The target is the protease inhibitor Inh from Comamonadaceae.

Target sequence: MIAKTRLTMLAACAILSVATSAVAQEQAWTGEQIKAAWVGKKVFGRSATGGLIDFHMRADGTATVATGNLVDSGTWRAIEAGYCATWKKIRAGEERCFKVVNRNGKVLVLNPDGAIGTEILNVVD

Starting nanobody, numbered sequentially along the chain: QVQLQESGGGLVQAGGSLRLSCAASGTPLSLLVIGWYRQAPGKEREFVAAIFPNGLTDYADSVKGRFTISRDNAKNTVYLQMNSLKPEDTAVYYCAVWDLRGRDDPSTVYWGQGTQVTVSS

Backbone model:
Amino acid sequence: MIAKTRLTMLAACAILSVATSAVAQEQAWTGEQIKAAWVGKKVFGRSATGGLIDFHMRADGTATVATGNLVDSGTWRAIEAGYCATWKKIRAGEERCFKVVNRNGKVLVLNPDGAIGTEILNVVD
Amino acid sequence: QVQLQESGGGLVQAGGSLRLSCAASGTPLSLLVIGWYRQAPGKEREFVAAIFPNGLTDYADSVKGRFTISRDNAKNTVYLQMNSLKPEDTAVYYCAVWDLRGRDDPSTVYWGQGTQVTVSS
Repeated sequence: MIAKTRLTMLAACAILSVATSAVAQEQAWTGEQIKAAWVGKKVFGRSATGGLIDFHMRADGTATVATGNLVDSGTWRAIEAGYCATWKKIRAGEERCFKVVNRNGKVLVLNPDGAIGTEILNVVD
Repeated sequence: QVQLQESGGGLVQAGGSLRLSCAASGTPLSLLVIGWYRQAPGKEREFVAAIFPNGLTDYADSVKGRFTISRDNAKNTVYLQMNSLKPEDTAVYYCAVWDLRGRDDPSTVYWGQGTQVTVSS
């Protein structure tokens, strides 16, 4: 019934046996999943330092971000398992690439070293 | 658009309590992401707490267990209850809001004027 549908995400969330199928596995979102979930929408989160953040990825590869202290703009691109962003002010324009995972019922954006960078809290059309 | 008025700051002894208020006008709180930030002299403004339209709350690690954010939709007001205050909590406290109805890009963030909290030893 659902095994193929749940497994056709290629990111293998398997419920095929008690020993393996009941275990939720952390999967990195594909770039296509990120596009489908976030392009054209405002994505609200909390950074690891605790500040509120909202970003908007546009289909043309541009993006904006607003925090409590900063408004910025830049570009973004999907990659096979994640996305990369480059901001004019943030990190002085250094491109940084991130993975997006589901973990304990939360959507997390992970820094390149695997540390949590942002927890996603809401997505608004 | 959205207008914010903070109140409730003051001087308090360490270990004491204060309750800050942020009254919003121009839009219902049910549409807002509301945060409290604070700024001590010579430091950057830092996040303290947030409340979301769905009631979810979030806190900076330094205030968890001591501060509680809440709201009263009938008064269109958000509160920050600050207990067990420490000298390190001394700062100007600001409320800030994101209006989820808006299609502004980048998002518009509205700030209050700030209210001083001073915690003496």

All structures and binding outcomes here are computed predictions, not experimental measurements.

## Mutant 1: position 107

The edit is S to Q at position 107, in the binder's CDR3, where serine hydrogen-bonds to target K42 and D54. Is glutamine predicted to make the binder stick better?

Result: No, predicted binding is worse, and the starting design remains the incumbent, the best so far. The mutant cannot be placed reliably on the target. Glutamine may be too long for a site that serine already reaches.

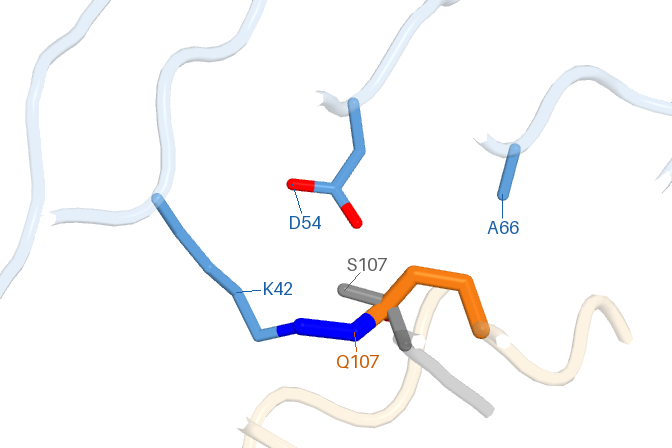
S to Q at position 107 near target K42, D54 and A66, with the old side chain gray, the new one orange and target residues blue. Each close-up shows one of several predicted models, with close polar atoms joined by dashes; the discussion ignores those that don't recur across predictions.

## Mutant 2: position 107

The edit is S to M at position 107, replacing the same hydrogen-bonding serine. Is this mutant predicted to outperform the incumbent?

Result: No, it underperforms, again without a dependable binding mode. Methionine is long and lacks a hydroxyl, which probably suits this polar site poorly.

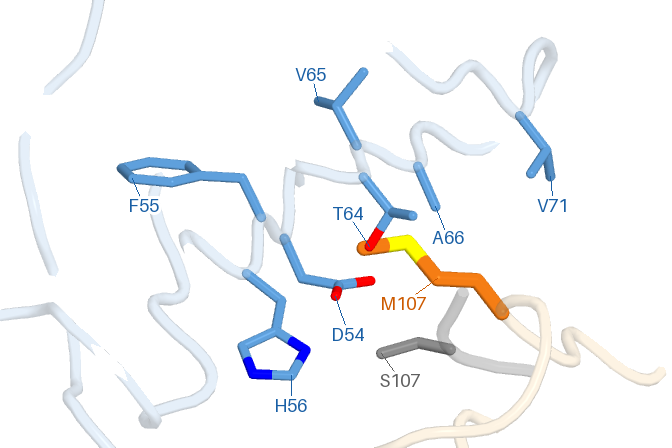
S to M at position 107 near target D54, H56, T64 and A66.

## Mutant 3: position 107

The edit is S to T at position 107, still facing target K42 and D54. Is this mutant predicted to bind more strongly?

Result: Yes, it appears to, and it becomes the incumbent. Threonine keeps the hydrogen bonds to K42 and D54. Its added methyl group may steady the hydroxyl without lengthening the side chain.

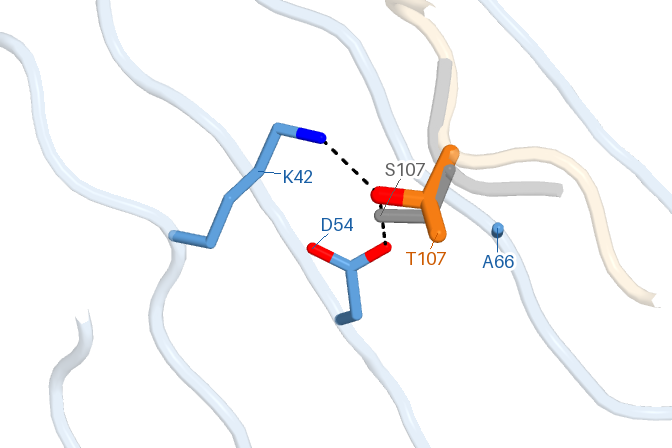
S to T at position 107 near target K42, D54 and A66.

## Mutant 4: positions 50 and 52

The CDR2 edits are A to F at position 50 and F to D at position 52. Binder A50 rests against target L52, and binder F52 against target F44, L52, L121 and N122. Is the mutant expected to hold on as well as before?

Result: No, its predicted hold is far weaker, with no trustworthy placement. A ring at 50 may crowd the interface, and a charge at 52 may be out of place on a largely hydrophobic patch. Either could be responsible.

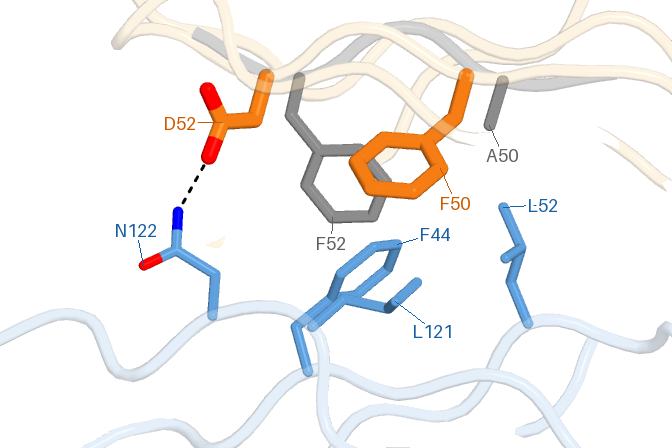
F to D at position 52 and A to F at position 50, near target F44, L52, L121 and N122.

## Mutant 5: position 106

The edit is P to A at position 106, where the CDR3 proline lies against target T64 and V71. Would you expect this to help the binder engage?

Result: No, it is predicted to hinder engagement greatly, leaving the binding mode uncertain. Proline likely supplies both a nonpolar contact and a rigid bend in the loop.

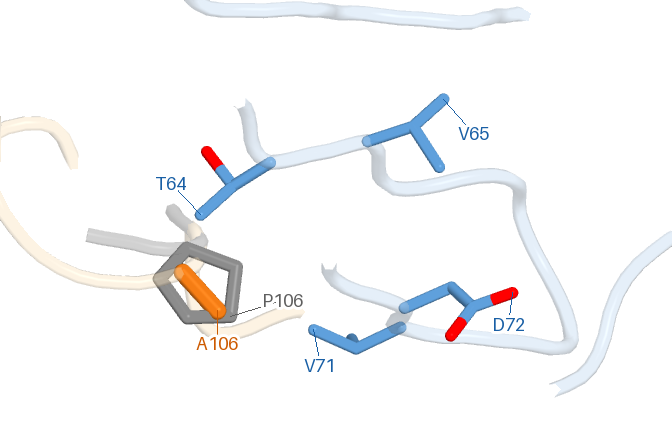
P to A at position 106 near target T64, V65, V71 and D72.

## Mutant 6: position 109

The edit is V to M at position 109, a CDR3 residue without lasting target contact. Is this a stronger or weaker candidate?

Result: Weaker, the prediction suggests. Methionine reaches target G68, and binder P106 gains contact with target A66. These gains do not explain the decline.

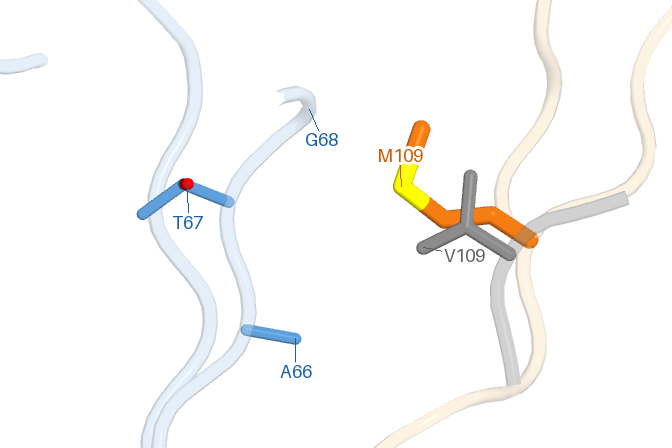
V to M at position 109 near target A66, T67 and G68.

## Mutant 7: positions 56 and 109

The edits are L to K at position 56 and V to I at position 109. In CDR2, binder L56 leans on target L121, while V109 has no steady partner. Is the pair predicted to improve binding?

Result: Yes, predicted binding improves, and both edits enter the incumbent. Binder K56 only grazes target L121, and I109 brushes target A66, T67 and G68. Such light contacts neither explain the gain nor show which edit matters.

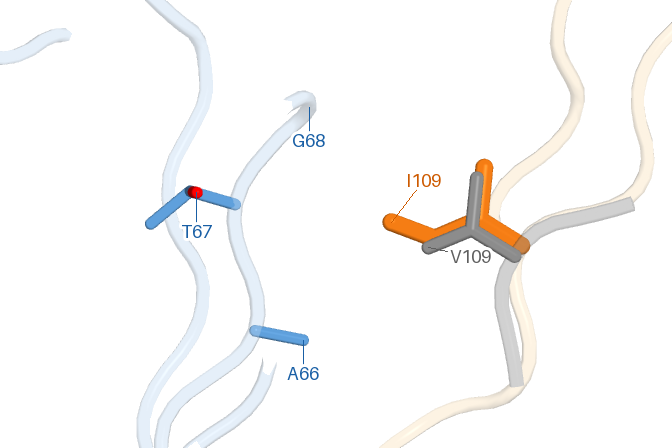
V to I at position 109 near target A66, T67 and G68.

## Mutant 8: positions 98 and 106

The CDR3 edits are W to Y at position 98 and P to A at position 106. Binder W98 covers target F44 and L52, and P106 meets target T64 and V71. Is the mutant predicted to outperform the incumbent?

Result: No, it underperforms. Y98 keeps those neighbors and hydrogen-bonds to the backbone of target L52, but A106 merely skims target K42. Binder D104 moves its backbone hydrogen bond from target K42 to R58. The loop seems to shift, plausibly for want of proline, although the edits are not separated here.

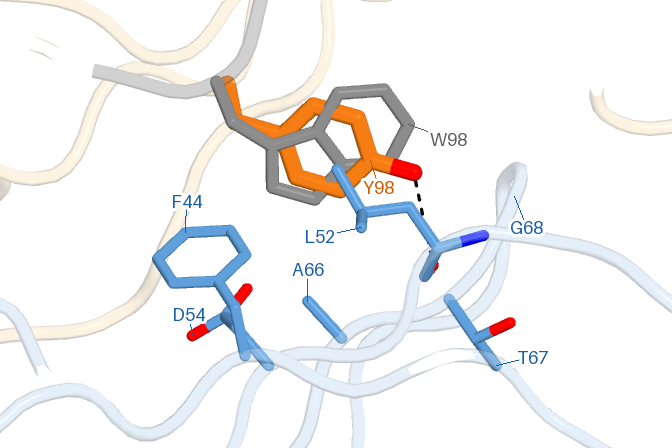
W to Y at position 98 near target F44, L52 and D54.

## Mutant 9: positions 32, 98, 105 and 109

The edits are L to R at position 32, W to Y at 98, D to E at 105 and I to L at 109. Binder L32, in CDR1, has no steady contact, W98 covers target F44 and L52, and I109 brushes target A66 to G68. In CDR3, D105 hydrogen-bonds to target H56 and T64 and forms a salt bridge with target R58. Is stronger binding predicted?

Result: No, the mutant appears to bind more weakly. Binder R32 finds no partner, Y98 keeps the ring contacts, and L109 meets target G68. E105 exchanges the whole aspartate network for a backbone hydrogen bond to target K42, a plausible but unisolated cause.

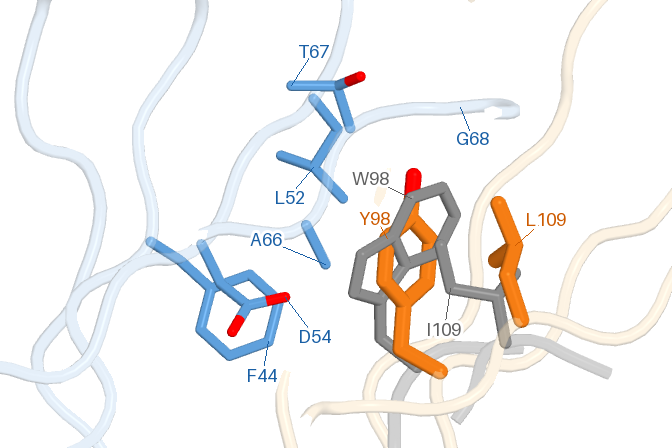
W to Y at position 98 and I to L at position 109, near target F44, L52 and G68.

## Mutant 10: position 105

The only edit is D to E at position 105, where aspartate engages target H56, R58 and T64. Is the mutant expected to hold on as well?

Result: No, its predicted hold is weaker. Glutamate retains H56 and R58 but loses T64 and the close packing against H56. With charge unchanged, the extra length probably spoils the fit.

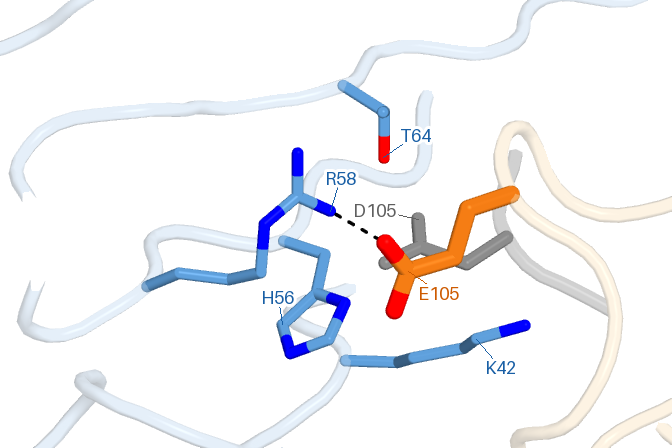
D to E at position 105 near target K42, H56, R58 and T64.

## Mutant 11: positions 106 and 108

The CDR3 edits are P to A at position 106 and T to R at position 108. Proline contacts target T64 and V71, while T108 has no regular partner. Would you expect the pair to help?

Result: No, predicted engagement is much poorer. A106 makes only glancing contacts and R108 makes no steady ones. Binder D104 and D105 lose hydrogen bonds to target K42 and H56, respectively. This fits a role for proline in positioning its neighbors, though arginine may contribute.

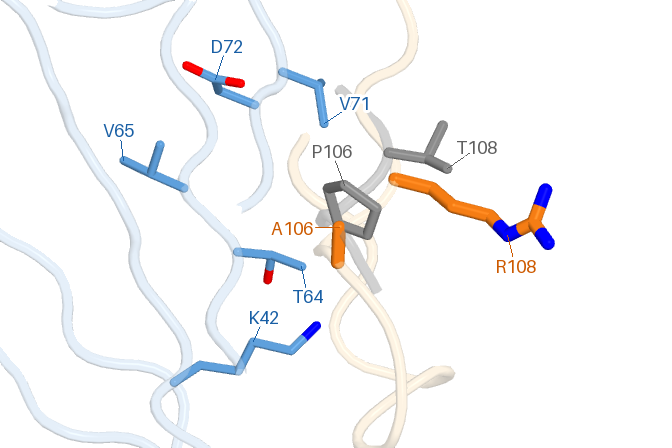
P to A at position 106 and T to R at position 108, near target K42, T64 and V71.

## Mutant 12: position 98

The only edit is W to Y at position 98, over target F44 and L52. Is this a stronger or weaker candidate?

Result: Weaker, by prediction. Tyrosine touches the same residues, so the contacts give no explanation. Its hydroxyl may be less comfortable on this hydrophobic surface.

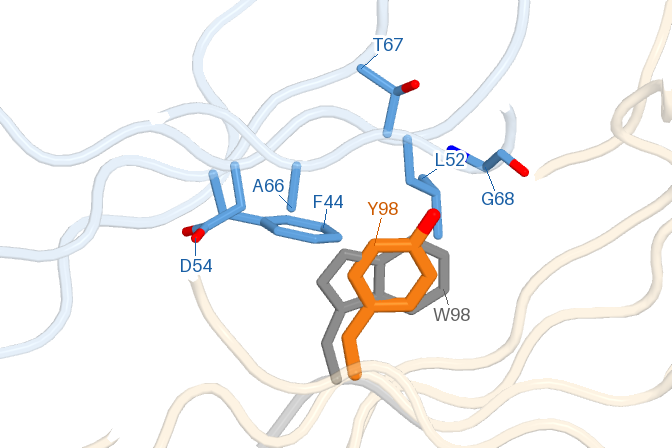
W to Y at position 98 near target F44, L52 and D54.

## Mutant 13: positions 105 and 109

The edits are D to S at position 105 and I to Y at position 109. Aspartate engages target H56, R58 and T64, while isoleucine brushes target A66 to G68. Is the binder predicted to stick better?

Result: No, predicted binding is far worse. Y109 hydrogen-bonds to target D54 and the A66 backbone, but S105 has only a backbone hydrogen bond to target K42. Binder F47 also leaves target G50 and G51. Losing the charged anchor likely matters, though the bulky tyrosine may share the blame.

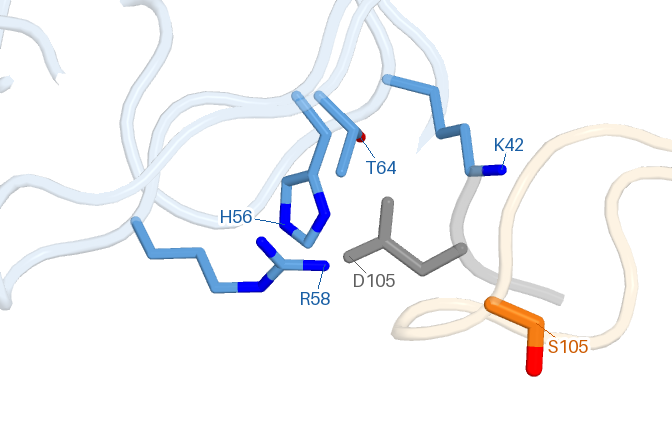
D to S at position 105 near target K42, H56, R58 and T64.

## Mutant 14: positions 32, 58, 98 and 102

The edits are L to N at position 32, D to V at 58, W to Y at 98 and G to N at 102. Binder L32 has no steady contact, and D58 in CDR2 forms a salt bridge with target R46. In CDR3, W98 covers target F44 and L52, and G102 grazes target K42. Is the mutant predicted to outperform the incumbent?

Result: Yes, it does, and all four edits carry forward. Binder V58 nestles against target L121, Y98 adds target D54, and neither asparagine makes steady contact. Binder D61 takes over the salt bridge to target R46, D105 gains one to target K42, and K56 hydrogen-bonds to the target L121 backbone. Since Y98 alone was unfavorable, the other edits probably compensate, but none can be singled out.

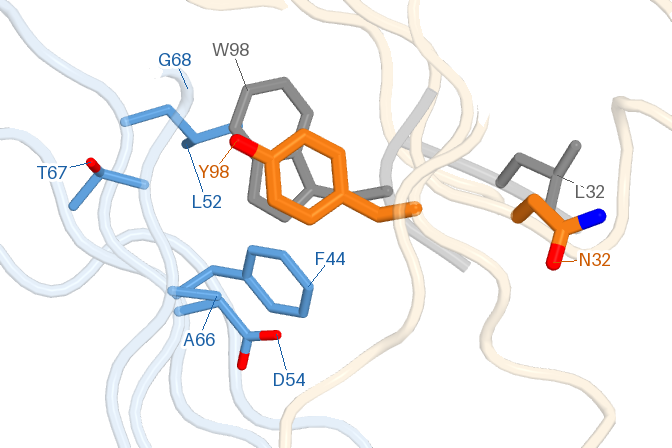
W to Y at position 98 and L to N at position 32, with target F44, L52 and D54.

## Mutant 15: position 98

The edit is Y to F at position 98, where tyrosine touches target F44, L52 and D54. Is stronger binding predicted?

Result: Yes, it appears stronger, and this mutant becomes the incumbent. Phenylalanine keeps the same partners, although binder F47 loses target G51. Dropping the hydroxyl plausibly suits the hydrophobic patch, consistent with tyrosine's earlier loss to tryptophan.

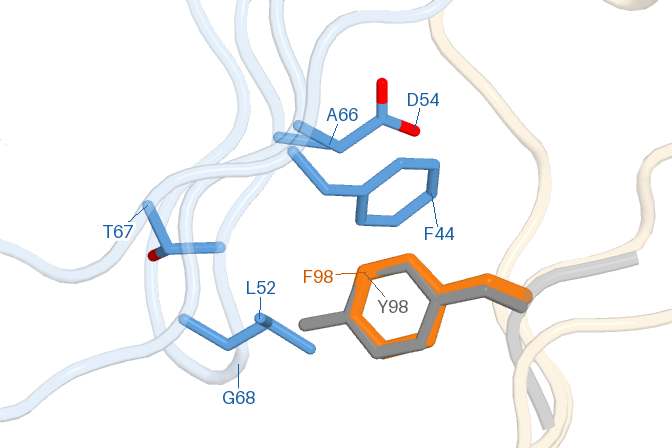
Y to F at position 98 near target F44, L52 and D54.

## Mutant 16: position 107

The edit is T to S at position 107, where threonine hydrogen-bonds to target K42 and D54. Is the mutant expected to hold on as well?

Result: No, its predicted hold weakens. Serine retains those hydrogen bonds, but binder D105 loses its salt bridge to target K42. Threonine's methyl group may help keep this part of the loop in place.

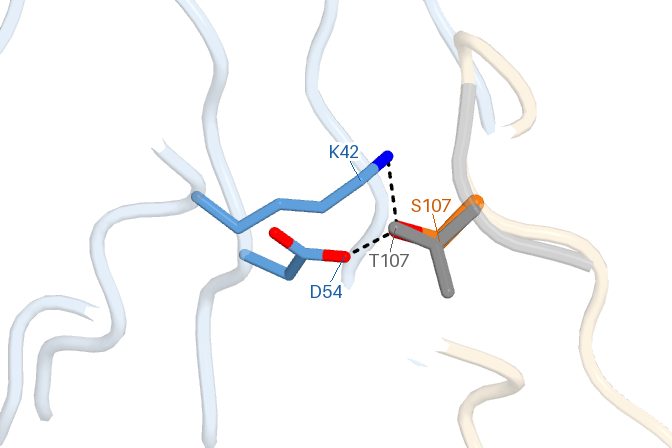
T to S at position 107 near target K42 and D54.

## What this target wants

The best design is mutant 15, predicted to bind far better than the start, with a confidently modelled interface. It carries N32, K56, V58, F98, N102, T107 and I109.

Its sequence: QVQLQESGGGLVQAGGSLRLSCAASGTPLSLNVIGWYRQAPGKEREFVAAIFPNGKTVYADSVKGRFTISRDNAKNTVYLQMNSLKPEDTAVYYCAVFDLRNRDDPTTIYWGQGTQVTVSS

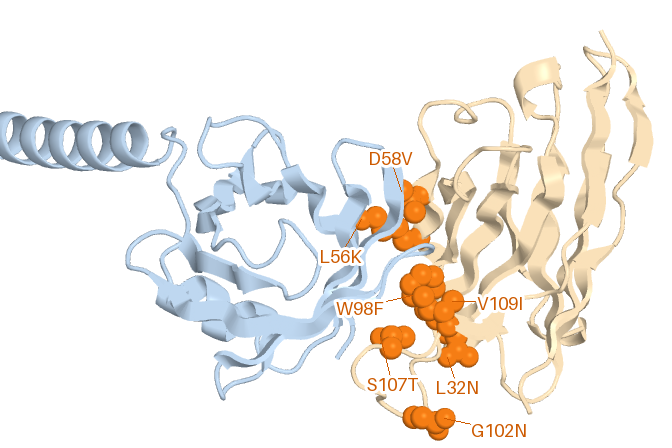
The final complex, with the target pale blue, the binder pale orange and side chains that differ from the start as orange spheres.

The predictions favor a precisely shaped CDR3. Binder position 105 wants aspartate, short and negative, among target K42, H56, R58 and T64. Position 106 wants proline against target T64 and V71, and position 107 wants threonine, offering a hydroxyl to target K42 and D54.

They also favor hydrophobic cover for target F44, L52 and L121, supplied by binder V33, F47, F52, V58, F98 and L100. At position 98, phenylalanine and tryptophan each beat tyrosine, but they are never compared directly. Binder D61 pairs with target R46, while framework Y37, R45 and W111 meet the target loop at G68 and N69. N32, K56, V58, N102 and I109 have support only in combination.

The predictions discourage long side chains at 107, replacing P106, lengthening or neutralizing D105, methionine at 109, and combining F50 with D52. Added contacts alone do not guarantee better predicted binding.